# Interface Chemistry of a Minibinder Against Cmr5

The starting design was a helical minibinder of 65 residues that laid its first two helices and its N-terminal loop against a largely helical face of the CRISPR type III-B/RAMP module-associated protein Cmr5.

Target sequence: MIYRNLDHDRALYAYKCVEKIEGGGDETEKKKYRSAVLASGALIHKSGLMQTLAFYLSKKDKEYYKQLAGHILHWDYVYGGAELPLNTYHKLLNLSDEEVMYRTQEAKALILWLKRFAEAMLEKGEE

Starting design: RFFDDEEAEKEFIQELAALIIDMAANGEKNPDFRGLLKLLLKLIEDNEDDEFAKRVMERIKARLQ

Predicted complex (target, then binder):
């Protein structure tokens, strides 16, 4: 793993994530993804990263939660692309407190960029 | 593009410009860099504040030389 400028990499990855959402054909799902991203920082602050991801993945019928969980998980775990978010989550359950704290800070930094790109590129749902 | 207010949108435009300038200065070759630049230029073009848009564009031109 090579990070020349980690914040540049977070921004590029976040843009790619939101671009894929924007390219989807279901506007309601895009609006729901946008709302979920905007709420994710507060939820992680209140409940912690791993509990927040478990919540998202427990909602099997809410694709936007699965997508957001995957975007966060796949940033924290570099791989060739196709692994299911739940599989990645299970691999992370044995992390030490220090590793969880590091990944939580990384998730918060990523979510800042996801939020900004979602606001710039995705339509707002109902308030 | 549905920012909550004009100041939030301007803040993002400025931070995106700074990011793109830093990426260009570091020789960024990622294909998504062009998508980011297109997004930034579109946001600048669509901004209602002509003086702000001019300042940001001048900053980009000065730093990408």
């Amino acid at each position: 793993m090579i990070y020349r400028n980690l914040d540049h990499d977070r921004a590029l990855y976040a843009y790619k994530c939101v671009e894929k959402i924007e390219g989807g054909g279901d506007e309601t799902e895009k609006k729901k993804y946008r709302s979920a991203v905007l709420a994710s920082g507060a939820l992680i602050h209140k409940s912690g990263l791993m509990q927040t991801l478990a919540f998202y993945l427990s909602k099997k019928d809410k694709e936007y939660y699965k997508q957001l969980a995957g975007h966060i998980l796949h940033w924290d775990y570099v791989y060739g692309g196709a692994e299911l978010p739940l599989n990645t989550y299970h691999k992370l359950l044995n992390l030490s407190d220090e590793e969880v704290m590091y990944r939580t800070q990384e998730a918060k930094a990523l979510i800042l960029w996801l939020k900004r790109f979602a606001e710039a590129m995705l339509e707002k749902g109902e308030e | 593009r549905f920012f909550d207010d004009e100041e939030a949108e301007k803040e993002f435009i400025q931070e995106l410009a700074a990011l793109i300038i830093d990426m260009a200065a570091n020789g960024e070759k990622n294909p998504d860099f062009r998508g980011l630049l297109k997004l930034l230029l579109k946001l600048i073009e669509d901004n209602e504040d002509d003086e702000f848009a001019k300042r940001v564009m001048e900053r980009i031109k000065a730093r990408l030389q």

Binder residues F12, L16, L19, L36 and L39 covered a mostly hydrophobic patch formed by target H8, Y15, W113, F117, A120 and M121, with charged target residues such as K16, E19 and R116 at its rim. Each trial mutated the parent, meaning the best design up to that point. All structures and binding changes were computational predictions, not measurements.

## The central patch

Trial 1 introduced F12Q, replacing a ring that lay against target W113, R116, F117 and A120. In this binder, the mutation sharply reduced predicted binding. In a shifted pose, the glutamine hydrogen-bonded to target R116 and the backbone of L112 but no longer reached F117 or A120. Polar bonds apparently could not replace the lost hydrophobic packing.

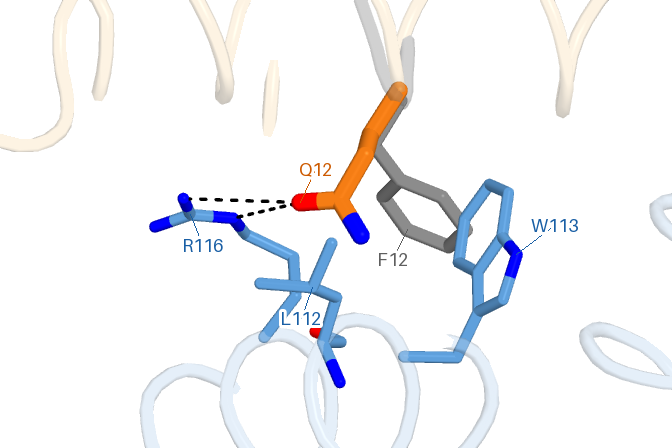
F12Q near target L112, W113 and R116, with the parent laid onto the new pose (old side chain gray, new orange, target residues blue). Here and below, any dashes link polar atoms that lie close in one sampled model; the text counts only contacts that most of the models share.

Trial 2 made L36W in the second helix, where the leucine touched target Y15 and F117. The computed verdict was strongly detrimental. The variant could not be placed reliably, perhaps because the indole was too bulky for this site.

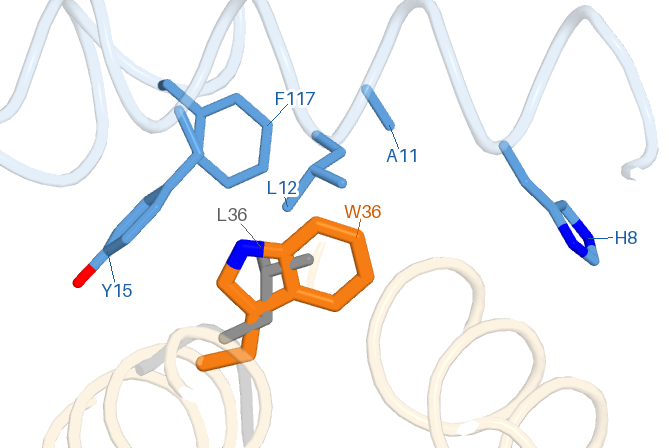
L36W beside target H8, A11, L12, Y15 and F117.

Trial 3, F12Y, added a hydroxyl to the ring facing target W113, R116, F117 and A120. Predicted recognition of the target was far poorer. No dependable pose emerged, but the cost of burying a polar group is a plausible cause.

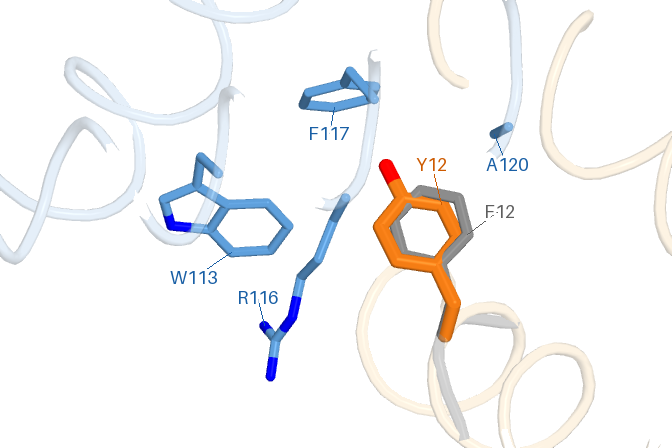
F12Y overlaid on the parent's pose, with target W113, R116, F117 and A120.

Trial 4 tested L36F at the leucine adjoining target Y15 and F117. The binder was expected to bind much less tightly. The phenylalanine kept both partners and added target L12, while binder D32 gained a salt bridge to target K16. However, binder L16 lost target F117, suggesting that the larger ring disturbed neighbouring packing.

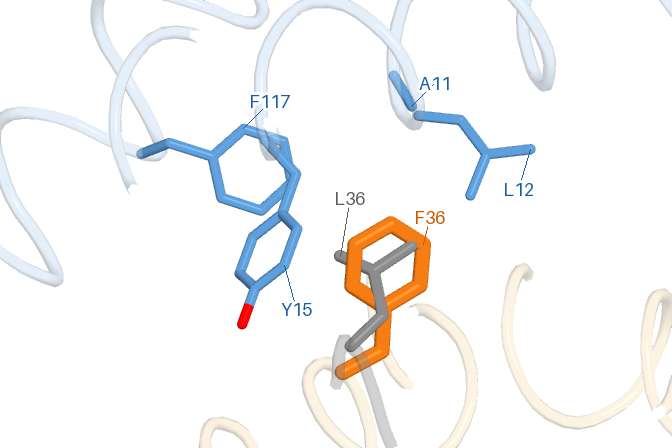
L36F among target A11, L12, Y15 and F117.

## Around target W113 and R116

Trial 5 combined E15Y, F33D and L36T. Binder E15 had formed a salt bridge with target R116, F33 had no stable target contact, and L36 had met target Y15 and F117. Set against the parent, the variant was modelled as a far weaker binder. Its placement was uncertain, and no single mutation could be blamed.

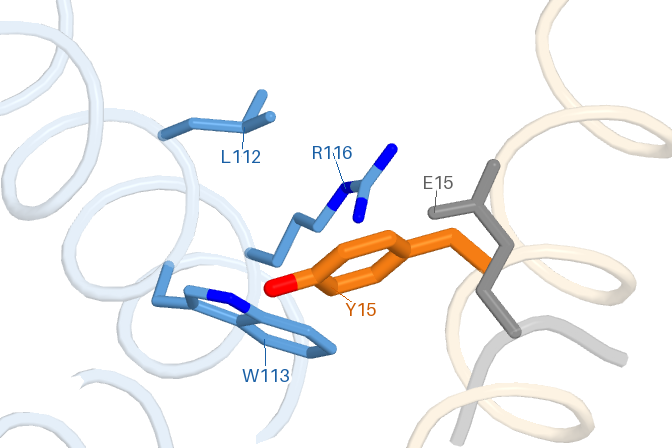
E15Y overlaid on the parent's pose, with target L112, W113 and R116.

Trial 6 made E15L alone, removing the charge paired with target R116. The mutation did not appreciably alter predicted binding, and the parent was retained. The leucine rested against target W113 and R116, so nonpolar contact may have offset the lost salt bridge.

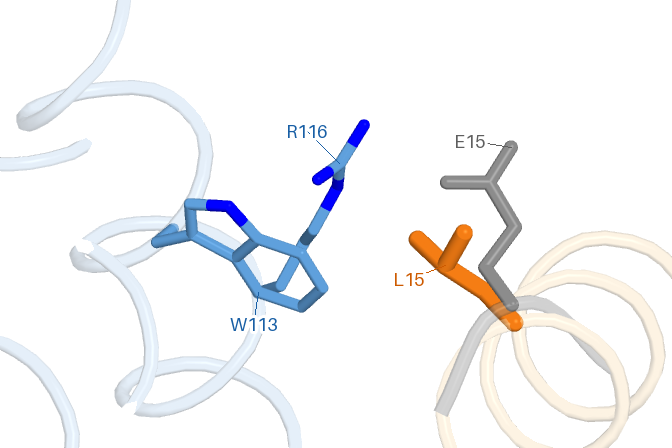
E15L beside target W113 and R116.

Trial 7 replaced the same salt-bridging glutamate through E15W. The computed effect was inconsequential, and the mutation was not kept. The tryptophan reached target A11, W113 and F117 while binder L16 lost its contact with target F117, an apparent exchange of one packing interaction for another.

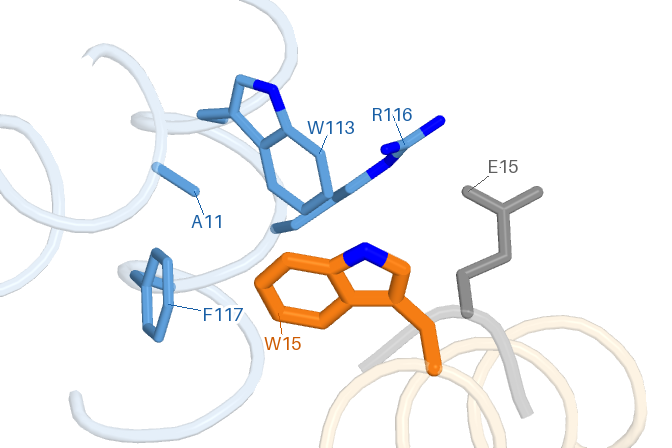
E15W with target A11, W113, R116 and F117.

Trial 8 joined E15D, L19F and M23S. Binder E15 had paired with target R116, L19 had touched target H8 and W113, and M23 had touched target L12. Predicted recognition was much poorer. The binder moved to another surface, with its D15 salt-bridged to target K62, its F19 against target A54, F55 and S58, and its S23 lacking a stable partner. Together the mutations probably spoiled the fit to the original site.

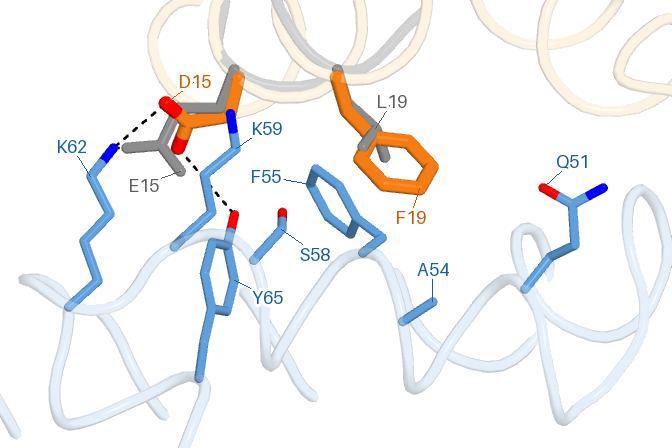
E15D and L19F near target Q51, A54, F55, S58, K59, K62 and Y65, with the parent laid onto the new pose.

## Binder F12 and the flanking contacts

Trial 9 comprised F12I, D22H and L39M, altering the central ring, an aspartate against target H8, and a leucine against target F117 and M121. The binder was expected to bind far less tightly. No reliable arrangement was found; loss of the ring may have contributed, although it was not isolated.

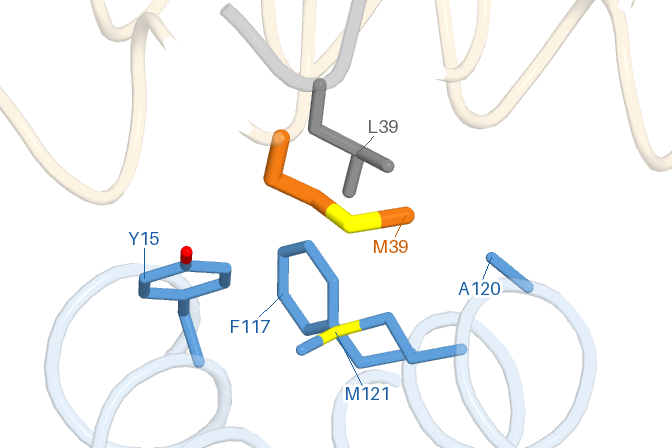
L39M beside target Y15, F117, A120 and M121.

Trial 10 applied F3Y, F12G and F33A. Binder F3 had rested on target E119 and A120, F12 had occupied the central patch, and F33 had no regular partner on the target. Relative to the parent, this was a much weaker predicted binder. Its pose was unresolved, though glycine would presumably leave the space of the F12 ring empty.

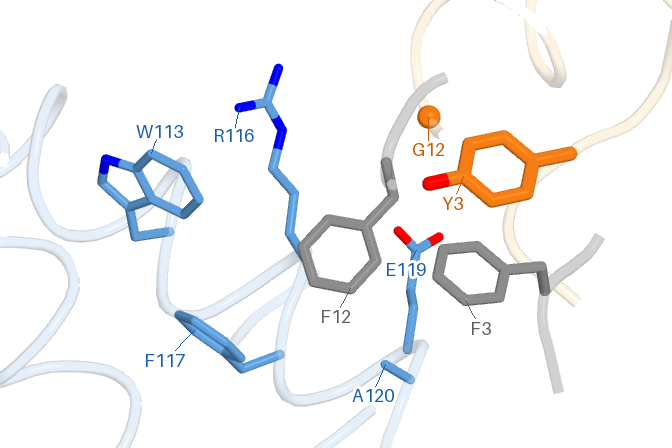
F12G and F3Y overlaid on the parent's pose, with target W113, R116, F117, E119 and A120.

## The rim at target K16 and E19

Trial 11 introduced D32K, replacing an aspartate that touched target Y15 and K16 and lay near the similarly charged target E19. In this binder, the mutation boosted predicted binding, and the variant became the parent. The lysine kept those contacts and formed a salt bridge with target E19, while binder D22 gained a hydrogen bond to target H8. Turning repulsion into attraction was the likely reason for the gain.

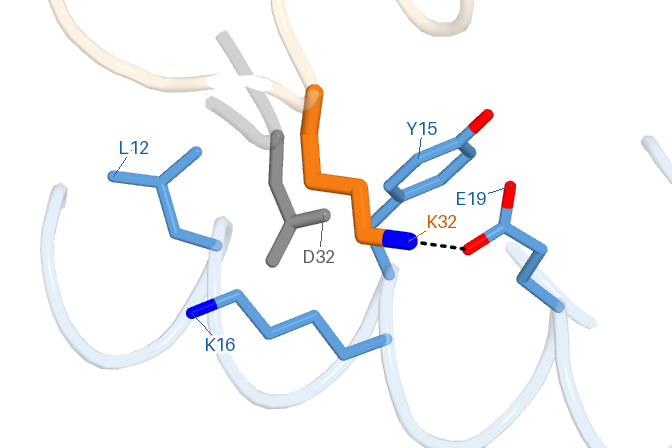
D32K with target L12, Y15, K16 and E19.

## The two helices across target F117

Trial 12 added L16I, L19F and L39V to the D32K parent. Binder L16 had contacted target F117, L19 target H8, and L39 target F117 and M121. The computed verdict was severely detrimental. There was no trustworthy pose to interpret, but reshaping three leucines at once may have disrupted their joint fit.

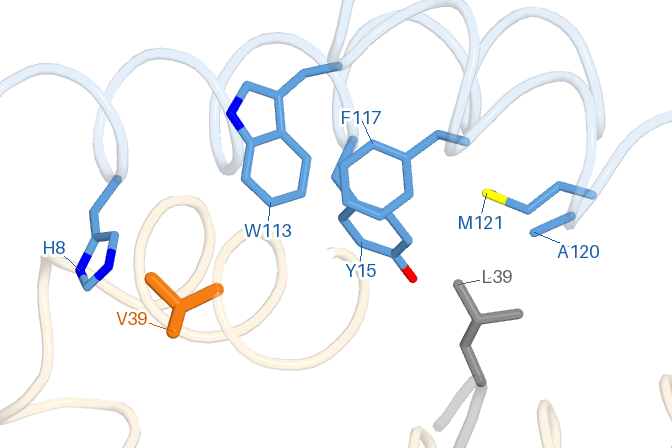
L39V overlaid on the parent's pose, with target H8, Y15, W113, F117, A120 and M121.

Trial 13 combined F12Y, E15K and R63K. In this parent, F12 still covered the central patch, E15 leaned on target W113, and R63 in the third helix made no persistent target contact. Predicted recognition was far poorer. The binder could not be positioned with confidence, as with F12Y alone, so the tyrosine may have sufficed to cause the loss.

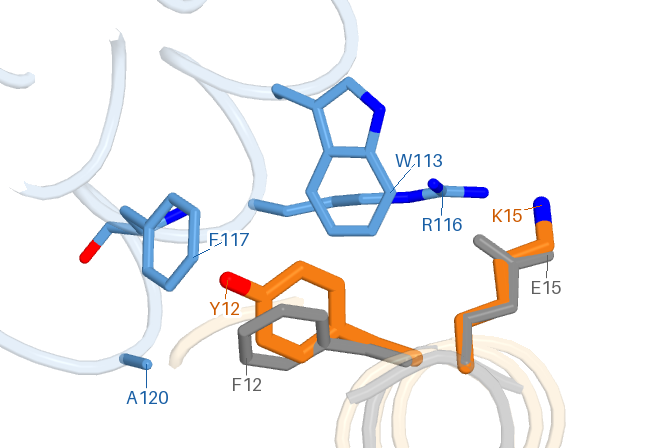
F12Y and E15K overlaid on the parent's pose, with target W113, R116, F117 and A120.

Trial 14 made F3M, E15Q and L36F. Binder F3 had touched target E119 and A120, E15 target W113, and L36 target Y15 and F117. The binder was expected to bind much less tightly. Its contacts could not be assigned, but L36F was a likely contributor, having been unfavorable on its own.

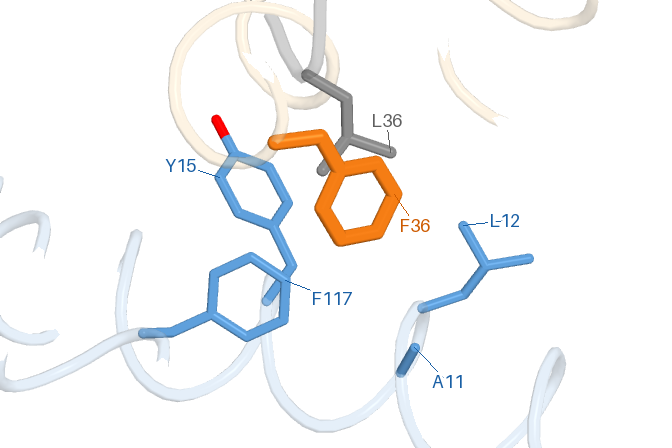
L36F beside target A11, L12, Y15 and F117.

Trial 15 introduced E15D, L16H and L43Y at residues that met target W113, F117 and A120, respectively. Against the parent, the variant was modelled as a far weaker binder. It had no well-defined pose; a polar histidine in the hydrophobic patch was one possible cause.

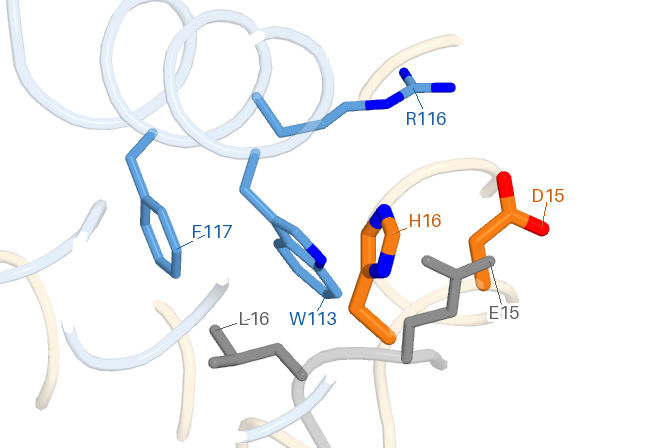
L16H and E15D near target W113, R116 and F117.

Trial 16 brought together E6D, L39V and R63E. Of the original residues, only L39 had consistently touched the target, at F117 and M121. The mutations improved predicted binding and were carried forward. The valine retained only target M121, and binder D6 and E63 made no stable target contact.

Elsewhere, binder K32 gained contact with target L12 as binder M23 lost it, binder D4 lost its salt bridge to target K124, and binder E15 approached the like charge of target D7. These contacts did not explain the gain. Nor could L39V be credited, since it was never tested alone and had also appeared in the unfavorable trial 12.

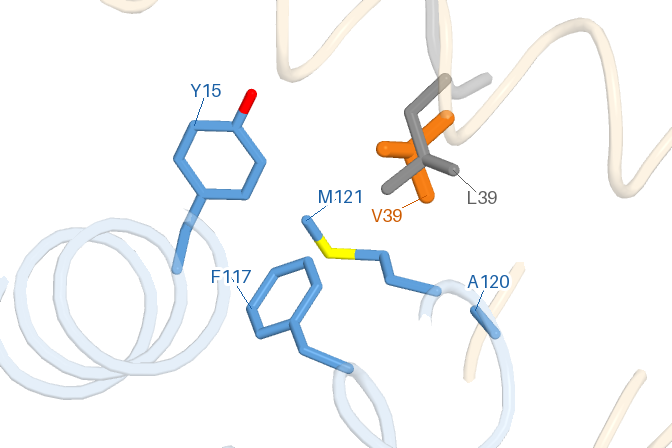
L39V with target Y15, F117, A120 and M121.

## The interface as a whole

The best design carried E6D, D32K, L39V and R63E. It had a confidently modelled interface and was predicted to bind far better than the starting design.

Final design: RFFDDDEAEKEFIQELAALIIDMAANGEKNPKFRGLLKVLLKLIEDNEDDEFAKRVMERIKAELQ

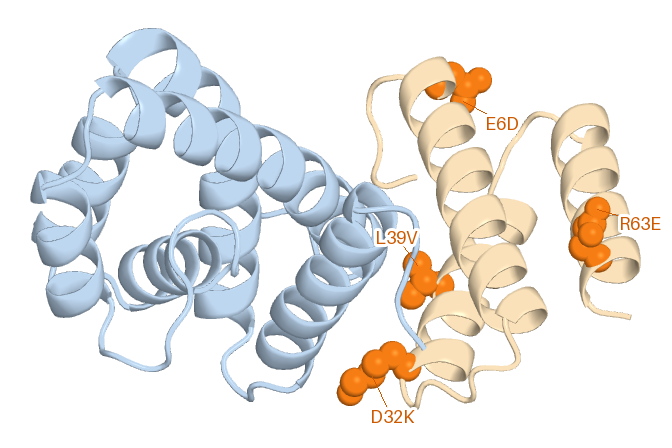
The whole final complex, with the target pale blue, the binder pale orange and the side chains that differ from the start as orange spheres.

The predictions favored a closely fitted hydrophobic centre, with binder F12 against target W113, R116 and F117, and binder L36 against target Y15 and F117. Binder F3, L16 and L19 supplied the surrounding nonpolar contacts, although they were changed only in combination. At the rim, the predictions favored a positive side chain at binder position 32, opposite target E19. Binder position 15 accepted glutamate, leucine or tryptophan, and position 39 could hold valine against target M121 in the final combination.

The changes to avoid, by these predictions, were polar groups at binder position 12, even a single added hydroxyl, and aromatic bulk at position 36. Every variant that altered several of the binder's hydrophobic contact residues at once was also strongly disfavored.